Designing a minibinder against a bacterial CoA-binding protein

The target is a bacterial CoA-binding protein, or possibly one domain of it. The site is made almost entirely of loops, offering exposed backbone, small polar side chains, prolines and several positive charges.

Target sequence: MVDSPLPGWKNPDSAAIEAILRDTKVVAVVGLSADPDRPSFRVASFLLQQGFDIIPINPGQKEILGRTCYPDLPSVGRPIDLVDIFRKGEATPPIVSEALALGVKYIWLQEGVVSEESYALAAKAGRPIVMDRCLLKEYSRLGR

Starting binder, 71 residues: GPILEEDPDDLYDLSEEELEELVEEIKKSKDIKILKRYYEYMKNWKEFGIKMTPTKKKVYEALKKRYEKLR

Folding the sequences together gives this model.
Amino acid sequence: MVDSPLPGWKNPDSAAIEAILRDTKVVAVVGLSADPDRPSFRVASFLLQQGFDIIPINPGQKEILGRTCYPDLPSVGRPIDLVDIFRKGEATPPIVSEALALGVKYIWLQEGVVSEESYALAAKAGRPIVMDRCLLKEYSRLGR
Amino acid sequence: GPILEEDPDDLYDLSEEELEELVEEIKKSKDIKILKRYYEYMKNWKEFGIKMTPTKKKVYEALKKRYEKLR
Repeated sequence: MVDSPLPGWKNPDSAAIEAILRDTKVVAVVGLSADPDRPSFRVASFLLQQGFDIIPINPGQKEILGRTCYPDLPSVGRPIDLVDIFRKGEATPPIVSEALALGVKYIWLQEGVVSEESYALAAKAGRPIVMDRCLLKEYSRLGR
Repeated sequence: GPILEEDPDDLYDLSEEELEELVEEIKKSKDIKILKRYYEYMKNWKEFGIKMTPTKKKVYEALKKRYEKLR
């Protein structure tokens, strides 16, 4: 996929990202792998150690990091502050739609994950979205 | 093959072409350990009541057949 020099989307600035992370306690991690060597596992593990309430979203696993897995966002049944997505960009729009329908405050697409459609969905709903960024790396920049 | 040696947790992002390739890799694999991981992963889909596309069903049936043959 080839993007123009001026992509049709823009991330929040550093101050806005900091505000998102400070306002986040409950994180649903979509595409969280049970394999400890995968980035999704490492990021989720890190966030759990930092005190975030982690909800694994994985339809093929029963438990990850000692936490019950749910097959999708609607099945969680409790409020979620931020949805952190480790899926291919083209798979993200339906996930983002579900998150928005549930009233999730923040949408996060991990490193290498970009979807202009997902961006447009979040923008239309008035919800912040971060794309192509690692939540672990951004949190670490805060010096926490 | 190359798809089967990846992470089963990536399975739901595979294209139709990649899923068809995976079916053929499964039929030739002798790696009972990786076949078991994929088979158990997809069994959990069924337990959760997740509907499978026809091609994903082909992957599941191939895993079931191959794993049972080798175990």

Nothing here has been assayed: the structures and all changes in binding are a model's predictions.

The binder's opening loop and first helix face target Ser33, Arg38, Arg87 and Lys88. Its third helix lies along target Pro59 to Lys62 and reaches Pro71. Each round makes a pair of substitutions in the running best, initially the starting binder, so an outcome belongs to the pair. Substituted residues are always the binder's.

Round 1. Q: Binder Asn44, in the third helix, hydrogen-bonds to the backbone of target Gly60 and rests against Gly60 and Lys62. Ile50, in the following loop, touches target Pro59. What do Asn44→Tyr and Ile50→Leu do? A: The variant is expected to be a much weaker binder and is dropped. The model cannot place it reliably. A tyrosine ring may be a poor replacement for a compact amide so close to the target's backbone.

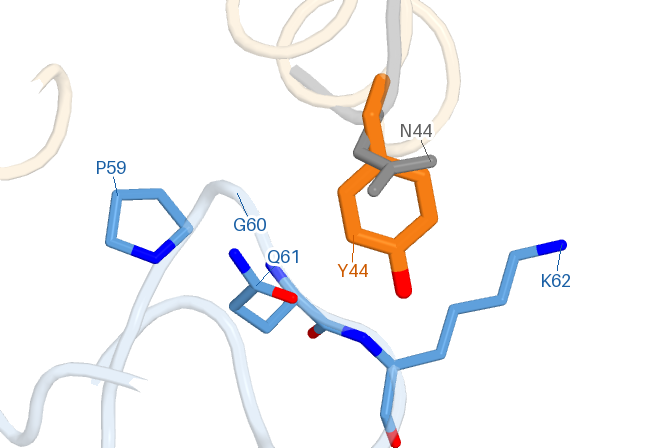
Asn44→Tyr beside target Pro59 to Lys62, with the old side chain gray, the new one orange and target residues blue. Each close-up shows one of several predicted models, with close polar atoms joined by dashes; the discussion ignores those that don't recur across predictions.

Round 2. Q: Binder Asp9, in the first helix, hydrogen-bonds to target Ser33, Asn58, Gln61 and the Ala34 backbone. What happens with Asp9→Glu, plus Asn44→Arg opposite target Gly60 and Lys62? A: A weaker binder is expected, and the starting design stays. No dependable binding arrangement emerges. Glutamate keeps the charge but may overshoot aspartate's partners, while arginine brings positive charge toward a target lysine.

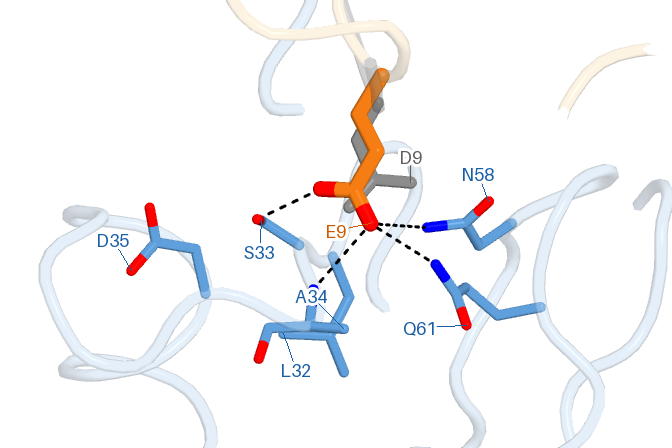
Asp9→Glu among target Ser33, Ala34, Asn58 and Gln61.

Round 3. Q: Binder Asp7, in the opening loop, hydrogen-bonds to target Ser33 and forms a salt bridge with Arg38, but also lies near the like-charged Asp35. How does Asp7→Glu fare with Asp9→Ser at the center of the polar network? A: This pair is expected to give a much weaker binder and is discarded. Its position on the target is uncertain. Serine can hydrogen-bond, but one short, neutral hydroxyl probably cannot do the work of the Asp9 carboxylate.

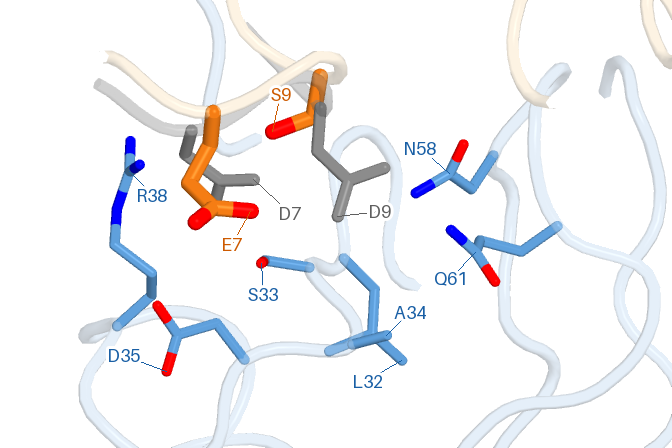
Asp9→Ser and Asp7→Glu near target Ser33, Asp35, Arg38, Asn58 and Gln61.

Round 4. Q: Both of those aspartates bond to target Ser33. What if Asp7→Glu comes with Asp9→Gly? A: Again the expectation is a much weaker binder, and neither substitution is kept. The model finds no convincing complex. Glycine has no side chain to bond with and tends to loosen helices, although Glu7, shared with round 3, could also contribute.

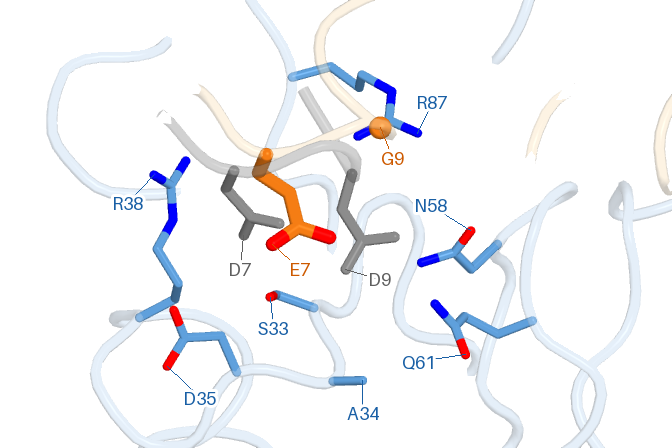
Asp7→Glu and Asp9→Gly near target Ser33, Ala34, Arg38 and Asn58.

Round 5. Q: In the binder's third helix, Tyr41 lies against target Gly60, and Phe48 against Pro59 and Pro71. What follows from Tyr41→Leu and Phe48→Leu? A: The result is expected to be a much weaker binder, so it is set aside. No trustworthy placement is found. Leucine offers neither a flat ring to lay on the loop nor a polar group to bond with it, which may matter at either position.

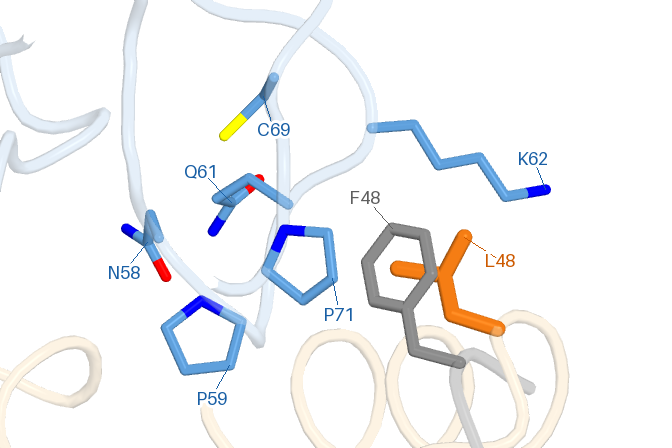
Phe48→Leu near target Pro59 and Pro71.

Round 6. Q: Binder Gly1, at the chain's start, has no lasting contact with the target, while Tyr41 touches target Gly60. What do Gly1→Arg and Tyr41→Asn bring? A: This design is expected to be a much stronger binder and becomes the running best. Arg1 makes no lasting contact either, and Asn41 still meets Gly60. Binder Asn44 gives up its Gly60 backbone bond and its packing against Lys62, but bonds to the backbones of target Pro59 and Gln61. The backbone of binder Asp13 gains a hydrogen bond to target Lys88. A smaller residue at 41 may let the helix settle better, though Arg1's share is not separated.

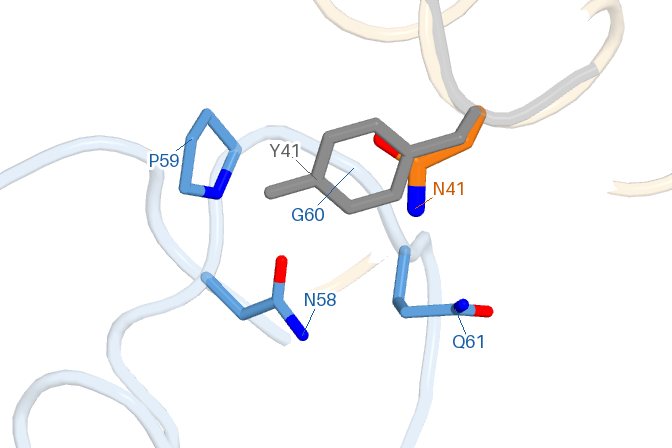
Tyr41→Asn beside target Asn58 to Gln61.

Round 7. Q: Binder Asn44 now hydrogen-bonds to target Lys62 as well as the Pro59 and Gln61 backbones, and Trp45 leans on Pro59. What is the effect of Asn44→Leu with Trp45→Leu? A: The model expects a much weaker binder, leaving the running best unchanged. It cannot settle on a bound structure. Leucine is about asparagine's size but cannot make its side-chain hydrogen bonds, and losing tryptophan probably uncovers part of the proline.

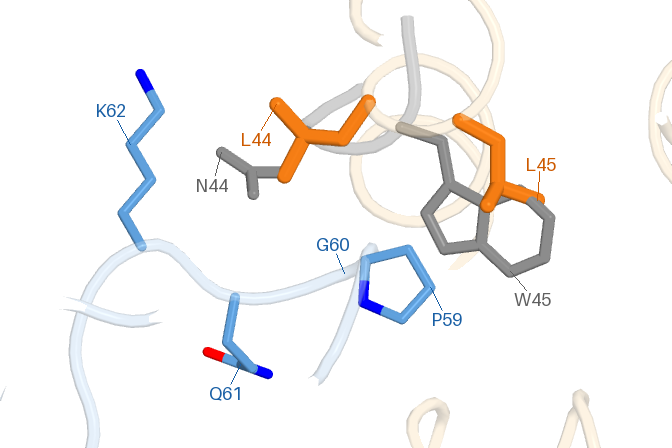
Asn44→Leu and Trp45→Leu along target Pro59 to Lys62.

Round 8. Q: Binder Tyr12, in the first helix, rests on target Arg87, and Asn41 on Gly60. How do Tyr12→His and Asn41→Lys compare? A: Together they are expected to make a much weaker binder, and both are dropped. The placement is unreliable. Histidine may give the arginine less nonpolar surface to lie on, and lysine may be too long or too positive for this loop.

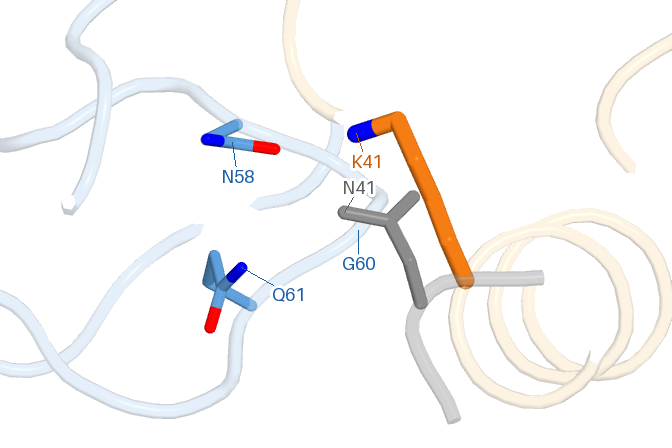
Asn41→Lys near target Asn58, Gly60 and Gln61.

Round 9. Q: With binder Tyr12 against target Arg87, and Phe48 against Pro59 and Pro71, what do Tyr12→Ile and Phe48→Trp do? A: A stronger binder is expected, and this becomes the running best. Ile12 keeps the Arg87 contact, while Trp48 touches only Pro71. Binder Asn44 stops packing against target Gln61. Isoleucine may suit the hydrocarbon stem of the arginine, but the contacts do not explain the gain.

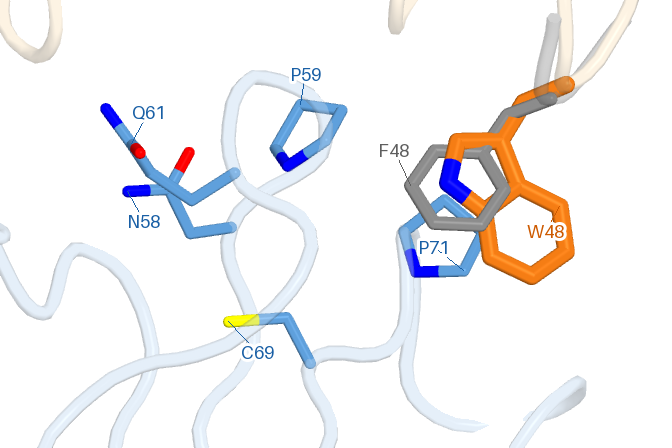
Phe48→Trp near target Pro59 and Pro71.

Round 10. Q: Binder Asp9 holds its network with target Ser33, Ala34, Asn58 and Gln61, and Asp10 forms a salt bridge with Arg38. What comes of Asp9→Glu and Asp10→Lys? A: The pair is expected to yield a much weaker binder and is not kept. No credible docking is found. Lysine probably turns attraction to Arg38 into repulsion, on top of any strain from lengthening residue 9.

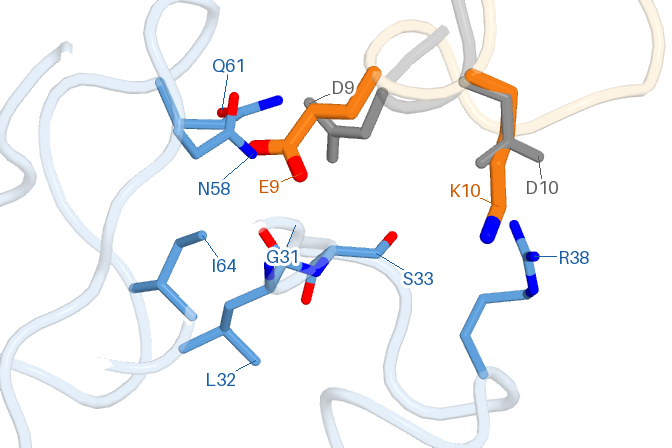
Asp9→Glu and Asp10→Lys, overlaid on the earlier design's pose, near target Ser33, Arg38, Asn58 and Gln61.

Round 11. Q: Binder Asn41 touches target Gly60, and Asn44 bonds to Pro59, Gln61 and Lys62. What about Asn41→Tyr with Asn44→Arg? A: Expected to be a much weaker binder, this variant is discarded. Tyr41 bonds to target Asn58 and Arg44 to the Gly60 backbone, and both press on Gly60 and Gln61. However, Arg44 sits near the positive Lys62, binder Glu47 loses its salt bridge to that lysine, and Asp9 no longer packs against Gln61. Crowding and repulsion seem to outweigh the new contacts.

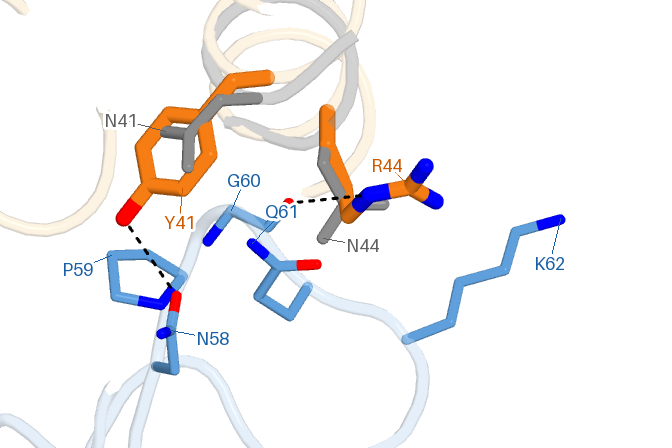
Asn44→Arg and Asn41→Tyr along target Asn58 to Lys62.

Round 12. Q: Binder Asp13, in the first helix, forms a salt bridge with target Arg87 and hydrogen bonds with Lys88. Glu47, in the third, pairs with Lys62. What happens with Asp13→Gly and Glu47→Ala? A: The expected outcome is a much weaker binder, and the running best stands. The model gives no firm placement. Each helix loses a salt bridge, a likely cause, and glycine may also unsettle the first helix.

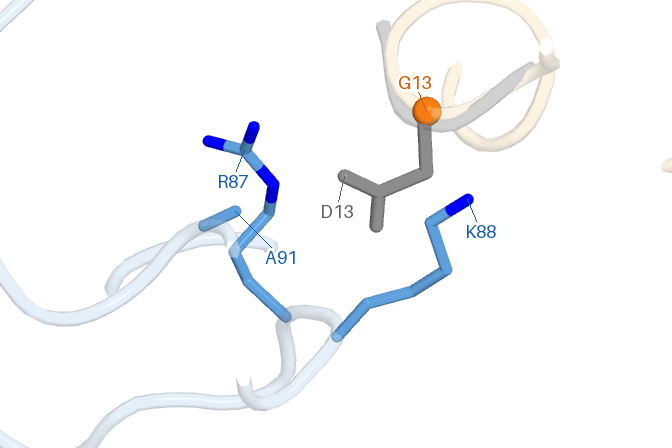
Asp13→Gly, overlaid on the earlier design's pose, near target Arg87, Lys88 and Ala91.

Round 13. Q: Binder Asp13 engages target Arg87 and Lys88, and Asn41 meets Gly60. How do Asp13→Glu and Asn41→Tyr fare? A: They are expected to produce a much weaker binder and are dropped. Glu13 still touches both target residues and bonds to the Lys88 backbone, but the Arg87 salt bridge and the bond from residue 13's own backbone disappear. Tyr41 touches Gly60, and binder Asp9 loses its packing against Gln61, as in round 11. The longer acid seems misaligned, and tyrosine may disturb the region around Asp9.

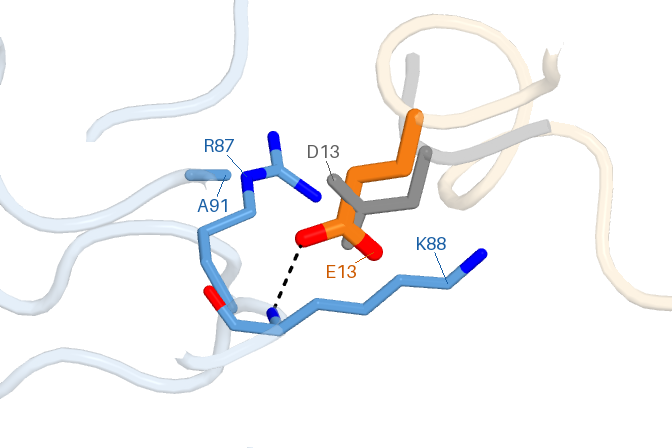
Asp13→Glu near target Arg87, Lys88 and Ala91.

Round 14. Q: Binder Asp9 bonds to target Ser33, Ala34, Asn58 and Gln61, while Ile12 rests on Arg87. What do Asp9→Glu and Ile12→Tyr give? A: A much weaker binder is the expectation, so neither is retained. The bound arrangement is uncertain. Earlier designs dock with Tyr12, whereas no Glu9 variant docks convincingly, making the longer acid the likelier cause.

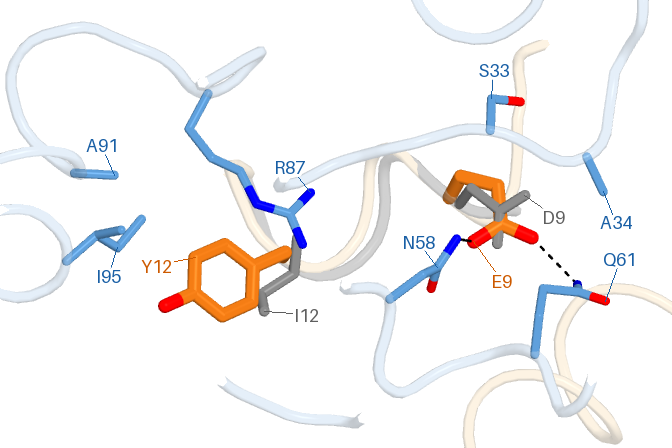
Asp9→Glu and Ile12→Tyr near target Ser33, Asn58, Gln61 and Arg87.

Round 15. Q: Binder Asp7 sits by target Ser33, Asp35 and Arg38, and Ile50 touches Pro59. What is the effect of Asp7→Glu with Ile50→Val? A: The variant is expected to be a much weaker binder and is set aside. Despite these conservative changes, it has no reliable placement. Glutamate may carry negative charge closer to Asp35, and the shorter valine may fall short of Pro59.

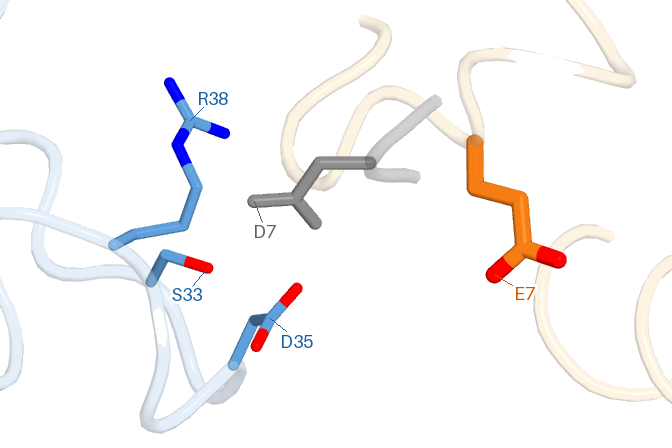
Asp7→Glu, overlaid on the earlier design's pose, near target Ser33, Asp35 and Arg38.

Round 16. Q: Binder Asp7 pairs with target Arg38 and bonds to Ser33 while lying near Asp35, and Trp48 rests on Pro71. What follows from Asp7→Ser and Trp48→Asn? A: The pair is expected to make a stronger binder and becomes the running best. Ser7 hardly reaches the target, but binder Glu6 takes up a salt bridge with Arg38. Asn48 keeps the Pro71 contact and bonds to the Pro59 backbone. Binder Asn41 and Asn44 both bond to the Gly60 backbone, with Asn44 releasing its bonds to Pro59, Gln61 and Lys62. Less repulsion from Asp35 and a better match to the loop's backbone could each help.

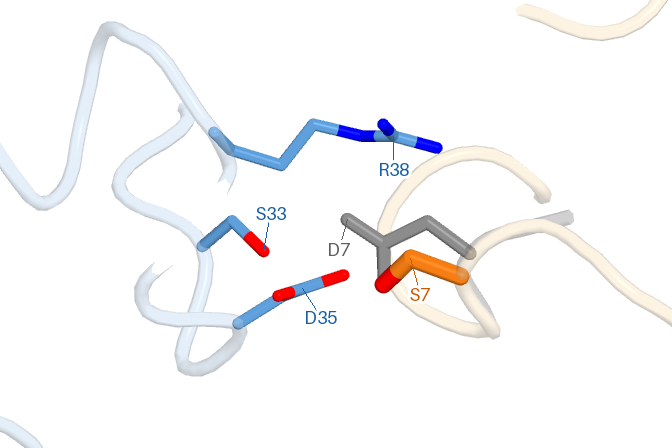
Asp7→Ser near target Ser33, Asp35 and Arg38.

Round 17. Q: Binder Ile12 now touches both target Pro59 and Arg87, and Asp13 holds Arg87 and Lys88. What do Ile12→Thr and Asp13→Glu do? A: This design is expected to be a much weaker binder and is dropped. The model cannot position it with confidence. Threonine offers less nonpolar surface, and glutamate may miss the salt bridge, as in round 13.

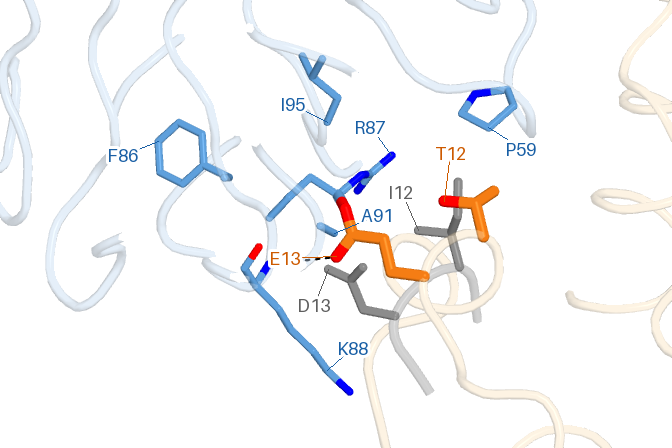
Asp13→Glu and Ile12→Thr near target Pro59, Phe86, Arg87 and Lys88.

The overall best is the round 16 design, carrying Gly1→Arg, Asp7→Ser, Tyr12→Ile, Tyr41→Asn and Phe48→Asn. It is expected to be a much stronger binder than the start, and its interface is modelled with confidence.

Final sequence: RPILEESPDDLIDLSEEELEELVEEIKKSKDIKILKRYYENMKNWKENGIKMTPTKKKVYEALKKRYEKLR

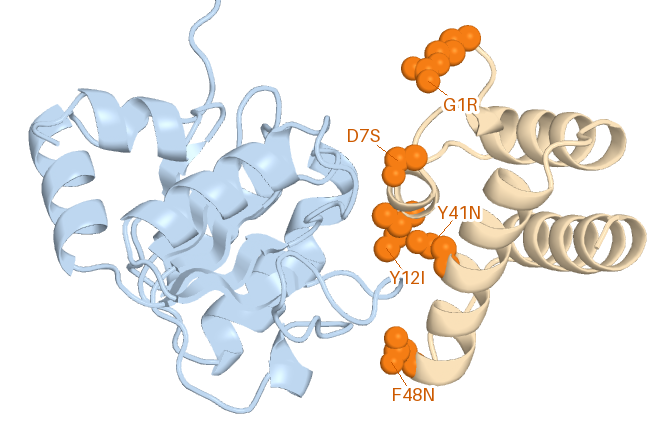
The final complex, with the target pale blue, the binder pale orange and side chains that differ from the start as orange spheres.

What does this target want? With the caution that no substitution is tested alone, the predictions favor short acids at binder positions 9 and 13: Asp9 for target Ser33, Ala34, Asn58 and Gln61, and Asp13 for Arg87 and Lys88. They favor keeping binder Glu6 and Asp10 opposite target Arg38, and Glu47 opposite Lys62, while position 7, near target Asp35, can be small and neutral. Along the target's Pro59 and Gly60 backbone they favor asparagines at binder positions 41, 44 and 48, with binder Ile12, Trp45 and Ile50 giving Pro59 nonpolar cover. They disfavor glutamate at 7, 9 or 13, long or bulky side chains at 41 and 44, leucine along the third helix's contact face, and positive charge facing target Arg38 or Lys62.